Q: A tyrosine sits on one of the target's helices, next to a proline and a turn away from another tyrosine, midway between patches of charged residues. What protein is this, and what faces it?

A: It is a PadR family transcriptional regulator from a Clostridiaceae bacterium, faced by helices 1 and 3 of an 89-residue minibinder. Every structure and every statement about binding here comes from computational prediction, with nothing measured.

Q: These are the sequences.

Target: MNQTNPKSGTAEGMRDNFKKATVEMLILHLLSEKTMYVYQMIQDIEILSKGHYKVATLYPAIYRLQKFGYIEEHDKKVSEDNRLRRYYRITDAGHVYLKALKDDYNHLSKGVQSILKSHPQ

Starting binder: NDEPTERNESDRRELAEGLEFQAAEFRRLLAKAGGSSAPLIRKIRSLFAAAQAIVAKPSVTKSEVKEALRILDEINNRLGELEDIIAKQ

Structure prediction before any mutation:
């Protein structure tokens, strides 16, 4: 966990925690659709979330997912902007993990929403 | 309330964390690298020095955030190149 966090007890700190808890699921989802390089994933997360989810970098999550065998380098190619880039792909283990993450997120989100709509008597 | 630097500081912290993870990956690859990788290793060290010079500042501009992102992207590409060389040893 965090050693010392000056954002503890703030909305910003909780947003950072939420992003750390969810970003691997988002990376795996994007890579389940096609191979991508890291900067492409960063841009697509912002665009597809309509600006609500922004990250400056994905490398902590990318290297962690690689370490556990959920993603791997697919190829190195020249991208549309004429730069040689590492393209990543999701592995079979990554697909299994992604399904578990999505299912857990959906169940928890439904529970949270049910509580937030409740009016204790 | 004018807080234009707050987002830049959040981005700086994220980039610094990303750089720490890249440094750990680099150390892992260095433990496996042979002598023929020396020019690439020197390039990677130079990129780390440049990125660290930005993220270690007490505050950063928007253009410095973009430059650091570019450098981290290049580090990632060069780490992939190093990994390929190691795999062929």
């Amino acid at each position: 966990m965090n050693q010392t966090n000056p954002k503890s007890g703030t909305a910003e700190g909780m947003r950072d925690n939420f992003k750390k808890a969810t970003v691997e699921m988002l990376i795996l989802h994007l890579l389940s659709e096609k191979t991508m390089y890291v900067y492409q994933m960063i841009q697509d997360i912002e665009i597809l979330s309509k600006g609500h989810y922004k990250v400056a970098t994905l490398y902590p999550a990318i290297y962690r997912l690689q370490k556990f065998g959920y993603i791997e380098e697919h190829d190195k190619k020249v991208s549309e902007d004429n730069r040689l880039r590492r393209y990543y792909r999701i592995t079979d283990a990554g697909h299994v993990y992604l399904k578990a993450l999505k299912d857990d997120y959906n169940h928890l989100s439904k529970g949270v929403q049910s509580i937030l709509k409740s009016h204790p008597q | 309330n004018d807080e234009p630097t707050e987002r830049n500081e959040s981005d700086r912290r994220e980039l610094a964390e990303g750089l720490e993870f890249q440094a750990a990956e680099f150390r892992r690859l260095l433990a496996k690298a042979g002598g023929s990788s020396a020019p690439l290793i020197r390039k990677i060290r130079s990129l780390f020095a440049a990125a660290q010079a930005i993220v270690a500042k007490p505050s950063v501009t928007k253009s410095e955030v973009k430059e650091a992102l570019r450098i981290l992207d290049e580090i990632n590409n060069r780490l992939g190149e190093l990994e390929d060389i190691i795999a062929k040893q």

That tyrosine is the target's Tyr59. The best design so far serves as the parent for each trial. What does L69M/D73E do on the binder's helix 3?

A: Predicted affinity rises. Met69 keeps leucine's contact with the target's Tyr39 and also reaches Ala56. Asp73 pairs with the target's Arg83 and Arg85; the longer Glu73 gives up Arg83, keeps Arg85 and hydrogen-bonds to Tyr59. Extra reach may help at either position, and both substitutions are carried forward.

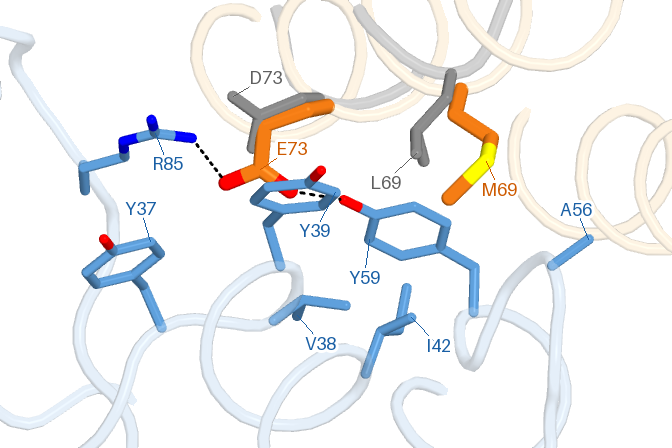
L69M/D73E near the target's Tyr39, Ala56, Tyr59 and Arg85, with old side chains gray, new ones orange and target residues blue. These views use one predicted model apiece and draw its polar contacts as dashes; the discussion ignores those that don't recur across predictions.

Q: What about D11Y/E73M?

A: The pair is predicted to be harmful. On helix 1, Tyr11 rests against the target's Ala56 as aspartate does. Met73 trades the bonds to the target's Tyr59 and Arg85 for contact with Tyr39, which the binder's Met69 loses. The missing polar bonds are a plausible cause, though Tyr11 could contribute.

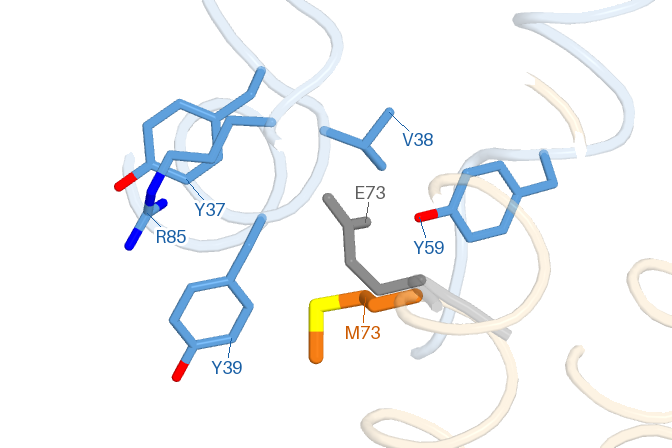
E73M beside the target's Tyr39, Tyr59 and Arg85.

Q: And R70Q/E74D, also on helix 3?

A: Predicted affinity hardly moves, so the parent stays. Gln70 removes a positive charge near the target's Arg83, and Asp74 forms a salt bridge with that arginine, which Glu74 only grazes. The binder's Asn76, however, loses its backbone hydrogen bond to the target's Arg86. The changes may cancel, or charges at this edge may count for little.

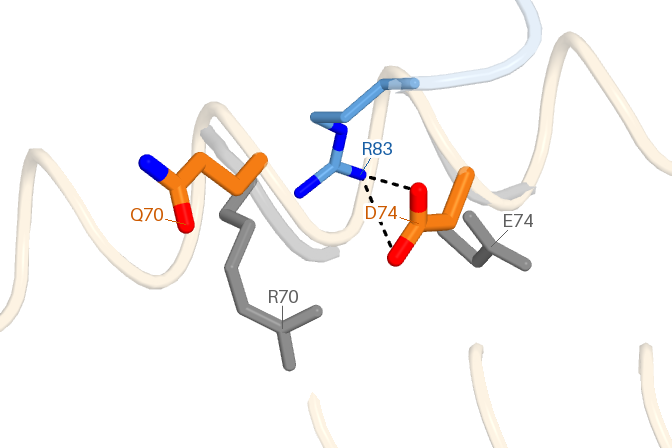
R70Q/E74D next to the target's Arg83.

Q: How does E14R/Q22L on helix 1 fare?

A: Predicted affinity falls. Glu14 bridges to the target's Lys19 and hydrogen-bonds to the Ala56 backbone. Arg14 loses both, pairing with Asp16 but sitting near the positive Lys20. Leu22 still lies against the target's Tyr59 and Tyr63, yet cannot make glutamine's hydrogen bond to Tyr63. Either loss could be responsible.

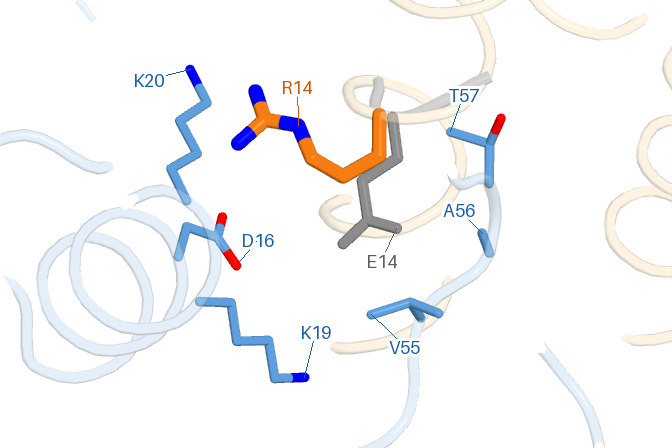
E14R among the target's Asp16, Lys19, Lys20 and Ala56.

Q: What happens with F21L/Q22N?

A: This trial is predicted to be harmful. Leu21 keeps phenylalanine's contact with the target's Pro60 and adds Tyr63. Asn22 still hydrogen-bonds to Tyr63 but, being shorter than glutamine, no longer reaches Tyr59. The binder's Glu17 also loses a salt bridge to the target's Lys20. The lost reach may matter, though neither substitution is isolated.

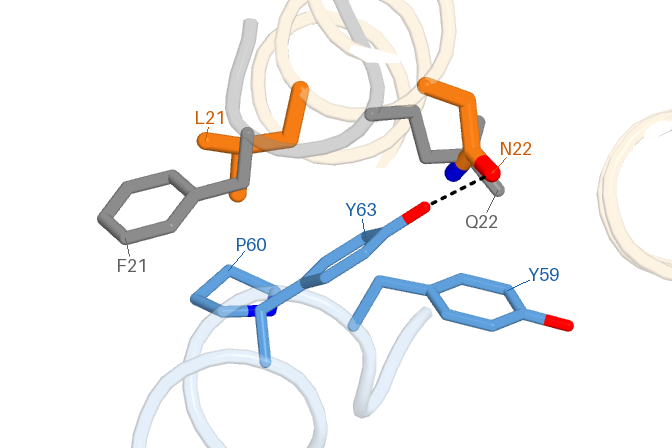
F21L/Q22N facing the target's Tyr59, Pro60 and Tyr63.

Q: What does R7V/L72Y do?

A: Predicted affinity drops sharply. Arg7 on helix 1 touches the target's Lys54 and lies near the like-charged Lys19, while Val7 makes no lasting contact. On helix 3, Tyr72 keeps leucine's contact with the target's Tyr59 and extends to Thr57. The ring may crowd the interface, but the contacts alone do not explain so large a fall.

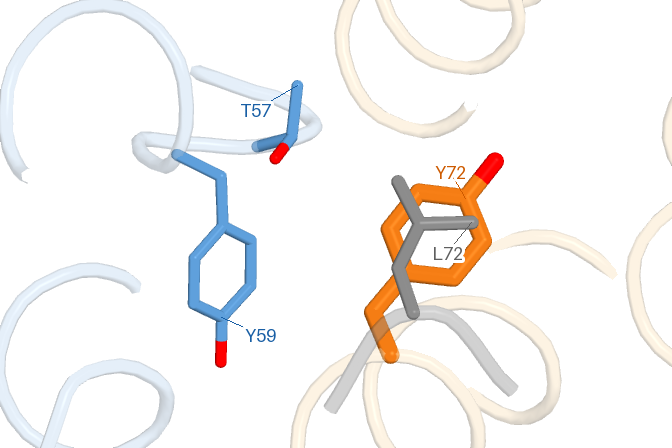
L72Y beside the target's Thr57 and Tyr59.

Q: And N76H by itself, on helix 3?

A: It is predicted to be harmful. The binder's Asn76 lies against the target's Tyr59 and hydrogen-bonds to Tyr63, Arg86 and Tyr88, with a backbone bond to Arg86 as well. Histidine keeps the backbone and Tyr88 bonds and touches Val38, but loses the others. The binder's Gln22 also loses its bond to Tyr63. A compact amide, able both to donate and to accept hydrogen bonds, seems to fit this pocket better than a ring.

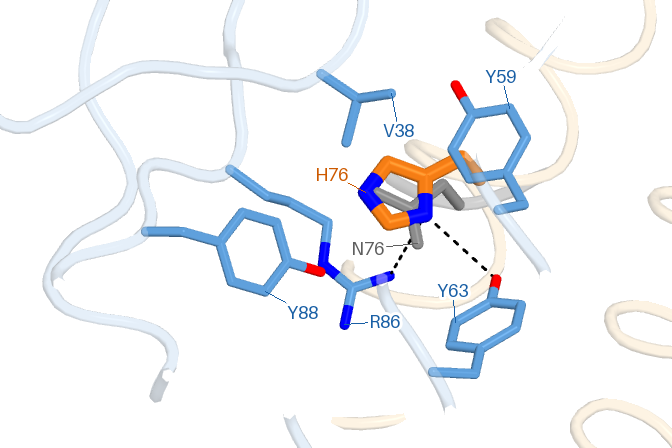
N76H among the target's Val38, Tyr59, Tyr63, Arg86 and Tyr88.

Q: What about E73V?

A: Predicted affinity falls. The binder's Glu73 bonds to the target's Tyr59 and Arg85, whereas the short, nonpolar valine only brushes them. With no other substitution involved, this suggests that the position needs a polar group able to reach at least one of them.

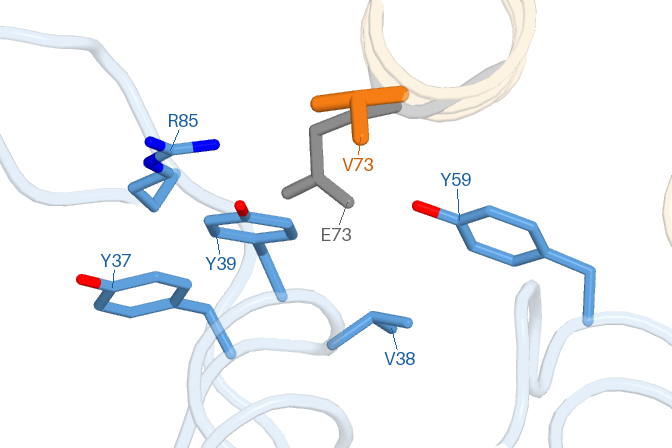
E73V near the target's Tyr59 and Arg85.

Q: How does R13Q on helix 1 compare?

A: It is predicted to be harmless, with no real gain, and is not kept. Arg13 forms a salt bridge with the target's Glu12 but lies against the positive Lys7. Gln13 gives up the bridge and hydrogen-bonds to Lys7, so an attraction and a repulsion probably disappear together.

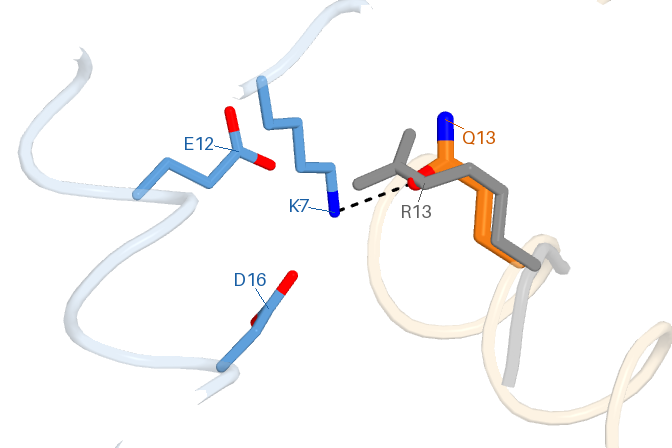
R13Q near the target's Lys7, Glu12 and Asp16.

Q: What comes of M69A/L72V?

A: The pair is predicted to be very harmful. Ala69 loses methionine's contacts with the target's Tyr39 and Ala56. Val72 still meets the target's Tyr59, but the binder's Gln22 no longer does. Shrinking both hydrophobic side chains probably leaves this area poorly filled, though the share of each is unknown.

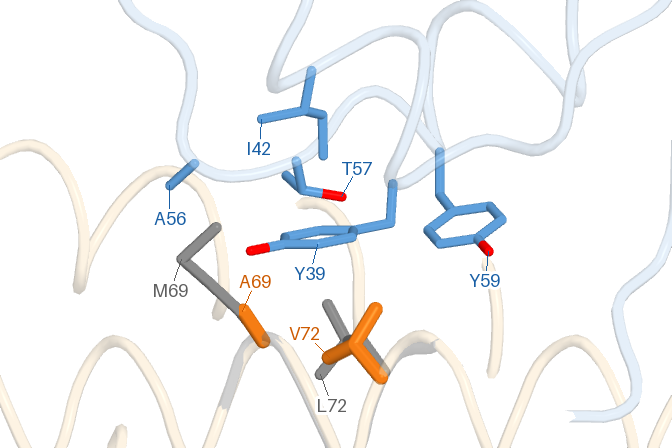
M69A/L72V facing the target's Tyr39, Ala56 and Tyr59.

Q: And F21A on helix 1?

A: This substitution is predicted to be helpful and joins L69M/D73E in the parent. Phe21 touches the target's Pro60, while Ala21 meets both Pro60 and Tyr63, and the binder's Glu25 now reaches Tyr63 too. Removing the ring may let the helix settle closer. Leucine also reaches both target residues in the F21L/Q22N trial, but is larger, and its own effect there is unknown.

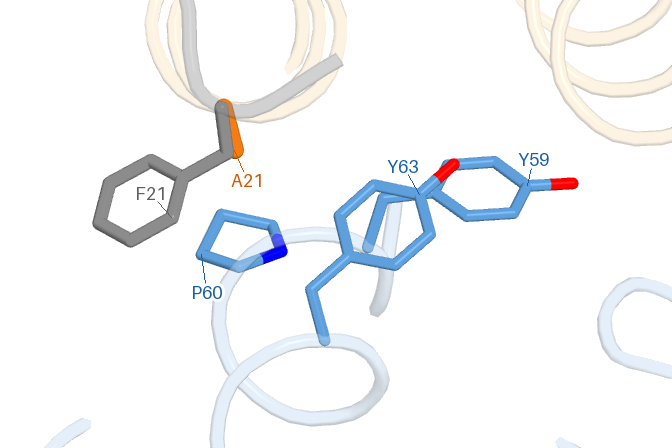
F21A opposite the target's Tyr59, Pro60 and Tyr63.

Q: What does M69V/N76K do?

A: Predicted affinity falls steeply, and no reliable bound arrangement emerges, so the new contacts cannot be read. In this parent, Met69 lies against the target's Tyr39 and Ile42. Valine has less reach, and lysine would replace the binder's Asn76 with a long, positive side chain beside the target's Arg86. Either could unsettle the interface.

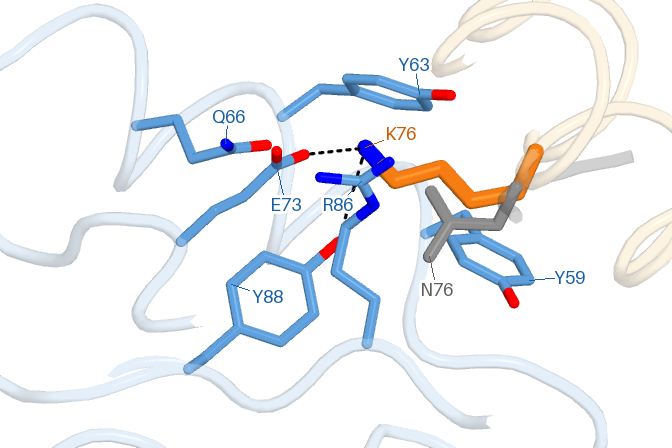
N76K near the target's Tyr59, Tyr63, Arg86 and Tyr88.

Q: What about E73H/E74Y?

A: The pair is predicted to be harmless, and the parent is unchanged. The binder's His73 gives up glutamate's salt bridge to the target's Arg85, but hydrogen-bonds to Tyr59 and lies against it and Tyr39, which Met69 releases. Tyr74 only skims the target's Arg83, where Glu74 has no lasting contact. Histidine's bond and ring contacts may make up for the lost charge.

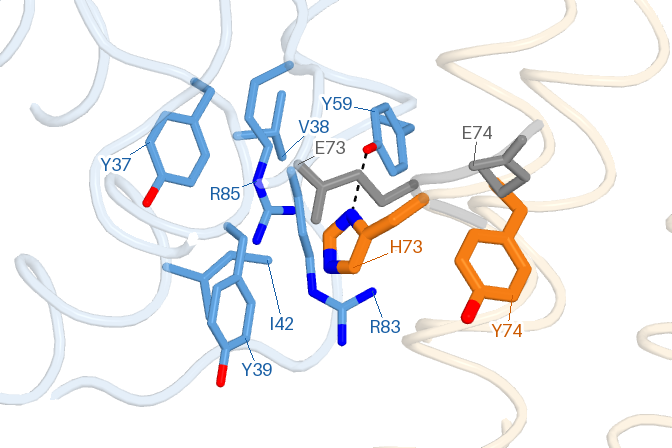
E73H/E74Y near the target's Tyr39, Tyr59, Arg83 and Arg85.

Q: How does G18H/G80Y fare, with a substitution on each interface helix?

A: It is predicted to be severely harmful, and the binder's placement becomes too uncertain to interpret. Gly18 lightly touches the target's Thr57, Tyr59 and Pro60, and Gly80 lightly touches its Lys76 and Arg86. Glycine may allow a close approach that a ring would block, at one position or both.

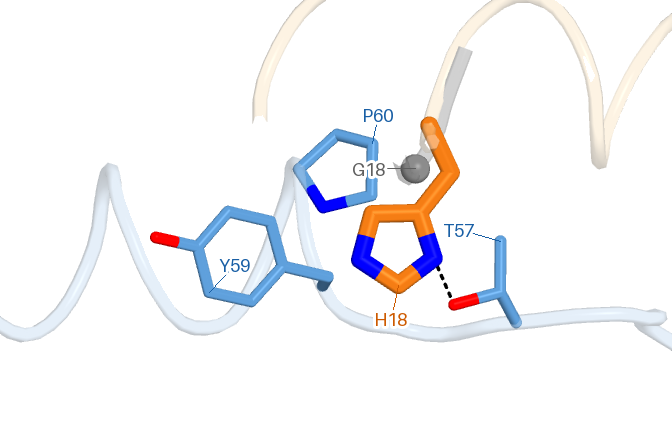
G18H facing the target's Thr57, Tyr59 and Pro60.

Q: And E74I?

A: Predicted affinity stays about level, and the substitution is set aside. Neither glutamate nor isoleucine holds a contact with the target from here, consistent with a tolerant position at the rim.

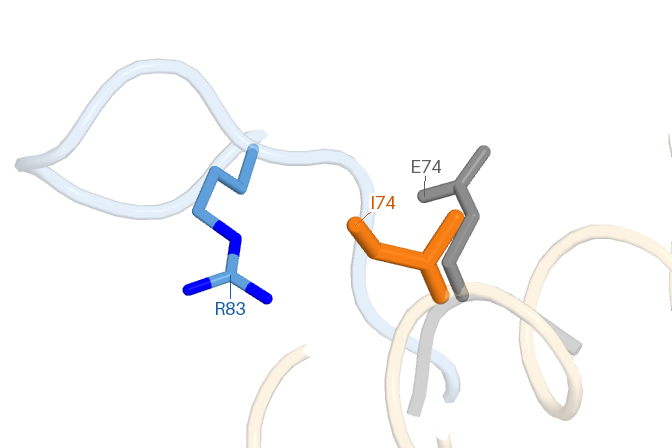
E74I with the target's Arg83.

Q: What happens with P4Y/E17Q?

A: There is little predicted change, so the parent stands. Position 4, in the binder's opening loop, stays clear of the target as proline or tyrosine. On helix 1, Gln17 loses glutamate's salt bridge to the target's Lys20 and only grazes Lys20 and Pro60. That bridge appears dispensable.

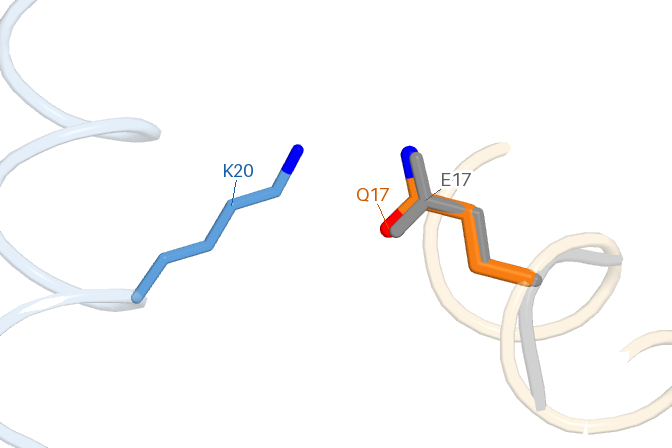
E17Q beside the target's Lys20.

Q: What does E14D/N76S do?

A: Predicted affinity falls. Asp14 keeps the hydrogen bond to the target's Ala56 backbone but loses the Lys19 salt bridge. The binder's Ser76 retains the target's Tyr59 and Arg86 but loses the bonds to Tyr63 and Tyr88, and Gln22 loses its Tyr63 bond too. Both new side chains may simply be too short.

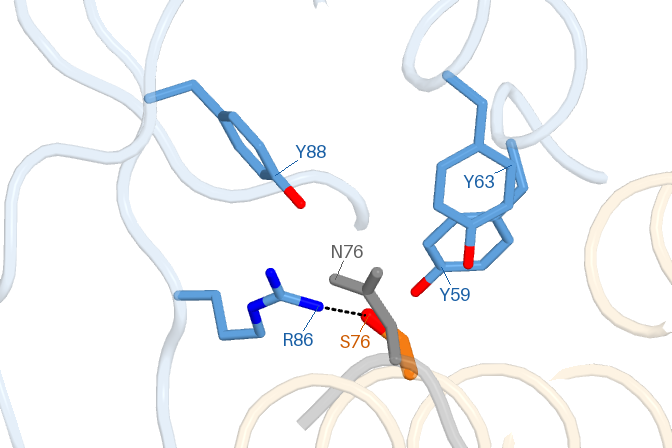
N76S among the target's Tyr59, Tyr63, Arg86 and Tyr88.

Q: And N76V/L79V on helix 3?

A: A large loss of affinity is predicted, with no dependable model of the complex. Valine cannot make the side-chain hydrogen bonds of the binder's Asn76, and Leu79 only brushes the target's Tyr63 and Arg86. Losing the amide is a likely cause, though valines also suit a helix poorly and L79V may contribute.

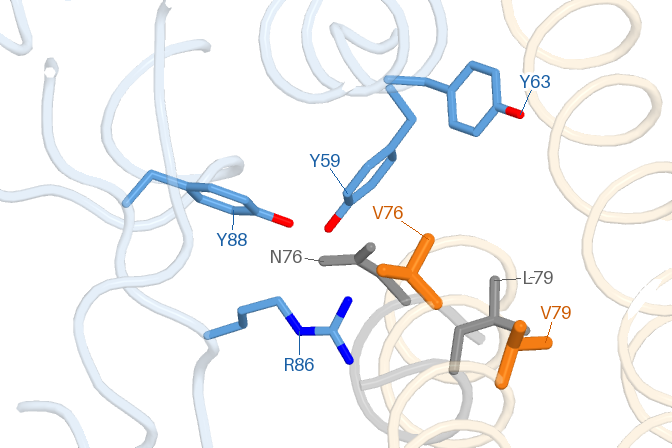
N76V/L79V near the target's Tyr59, Tyr63, Arg86 and Tyr88.

Q: Which design is best overall?

A: The one carrying F21A/L69M/D73E. It is predicted to bind far better than the start, and its interface is modelled with confidence.

Its sequence: NDEPTERNESDRRELAEGLEAQAAEFRRLLAKAGGSSAPLIRKIRSLFAAAQAIVAKPSVTKSEVKEAMRILEEINNRLGELEDIIAKQ

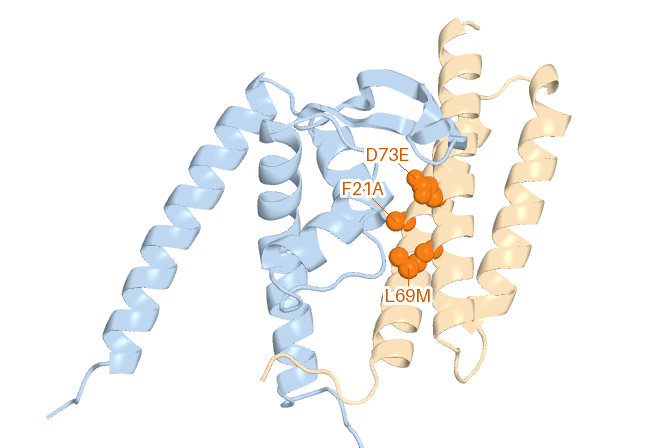
The whole final complex, with the target pale blue, the binder pale orange and the side chains that differ from the start as orange spheres.

Q: What does this target want from a binder?

A: The predictions favor a close fit around the target's Tyr59 and Tyr63. Binder position 76 is best served by asparagine, bonding to the target's Tyr63, Arg86 and Tyr88; every design that replaces it fares worse. Position 73 favors a polar side chain reaching the target's Arg85 or Tyr59, such as glutamate or apparently histidine. Position 21 favors alanine over phenylalanine against the target's Pro60.

Paired substitutions give less certain support for the binder's Met69 against the target's Tyr39 and Ile42, Leu72 against Tyr59, Gln22 spanning Tyr59 and Tyr63, and Glu14 linking Lys19 with the Ala56 backbone.

The predictions argue against nonpolar side chains at binder position 73, shrinking 69 and 72 together, and putting rings in place of both Gly18 and Gly80. Binder positions 4, 13, 17, 70 and 74 tolerate the substitutions tried, and adjusting charges there brings no clear predicted gain.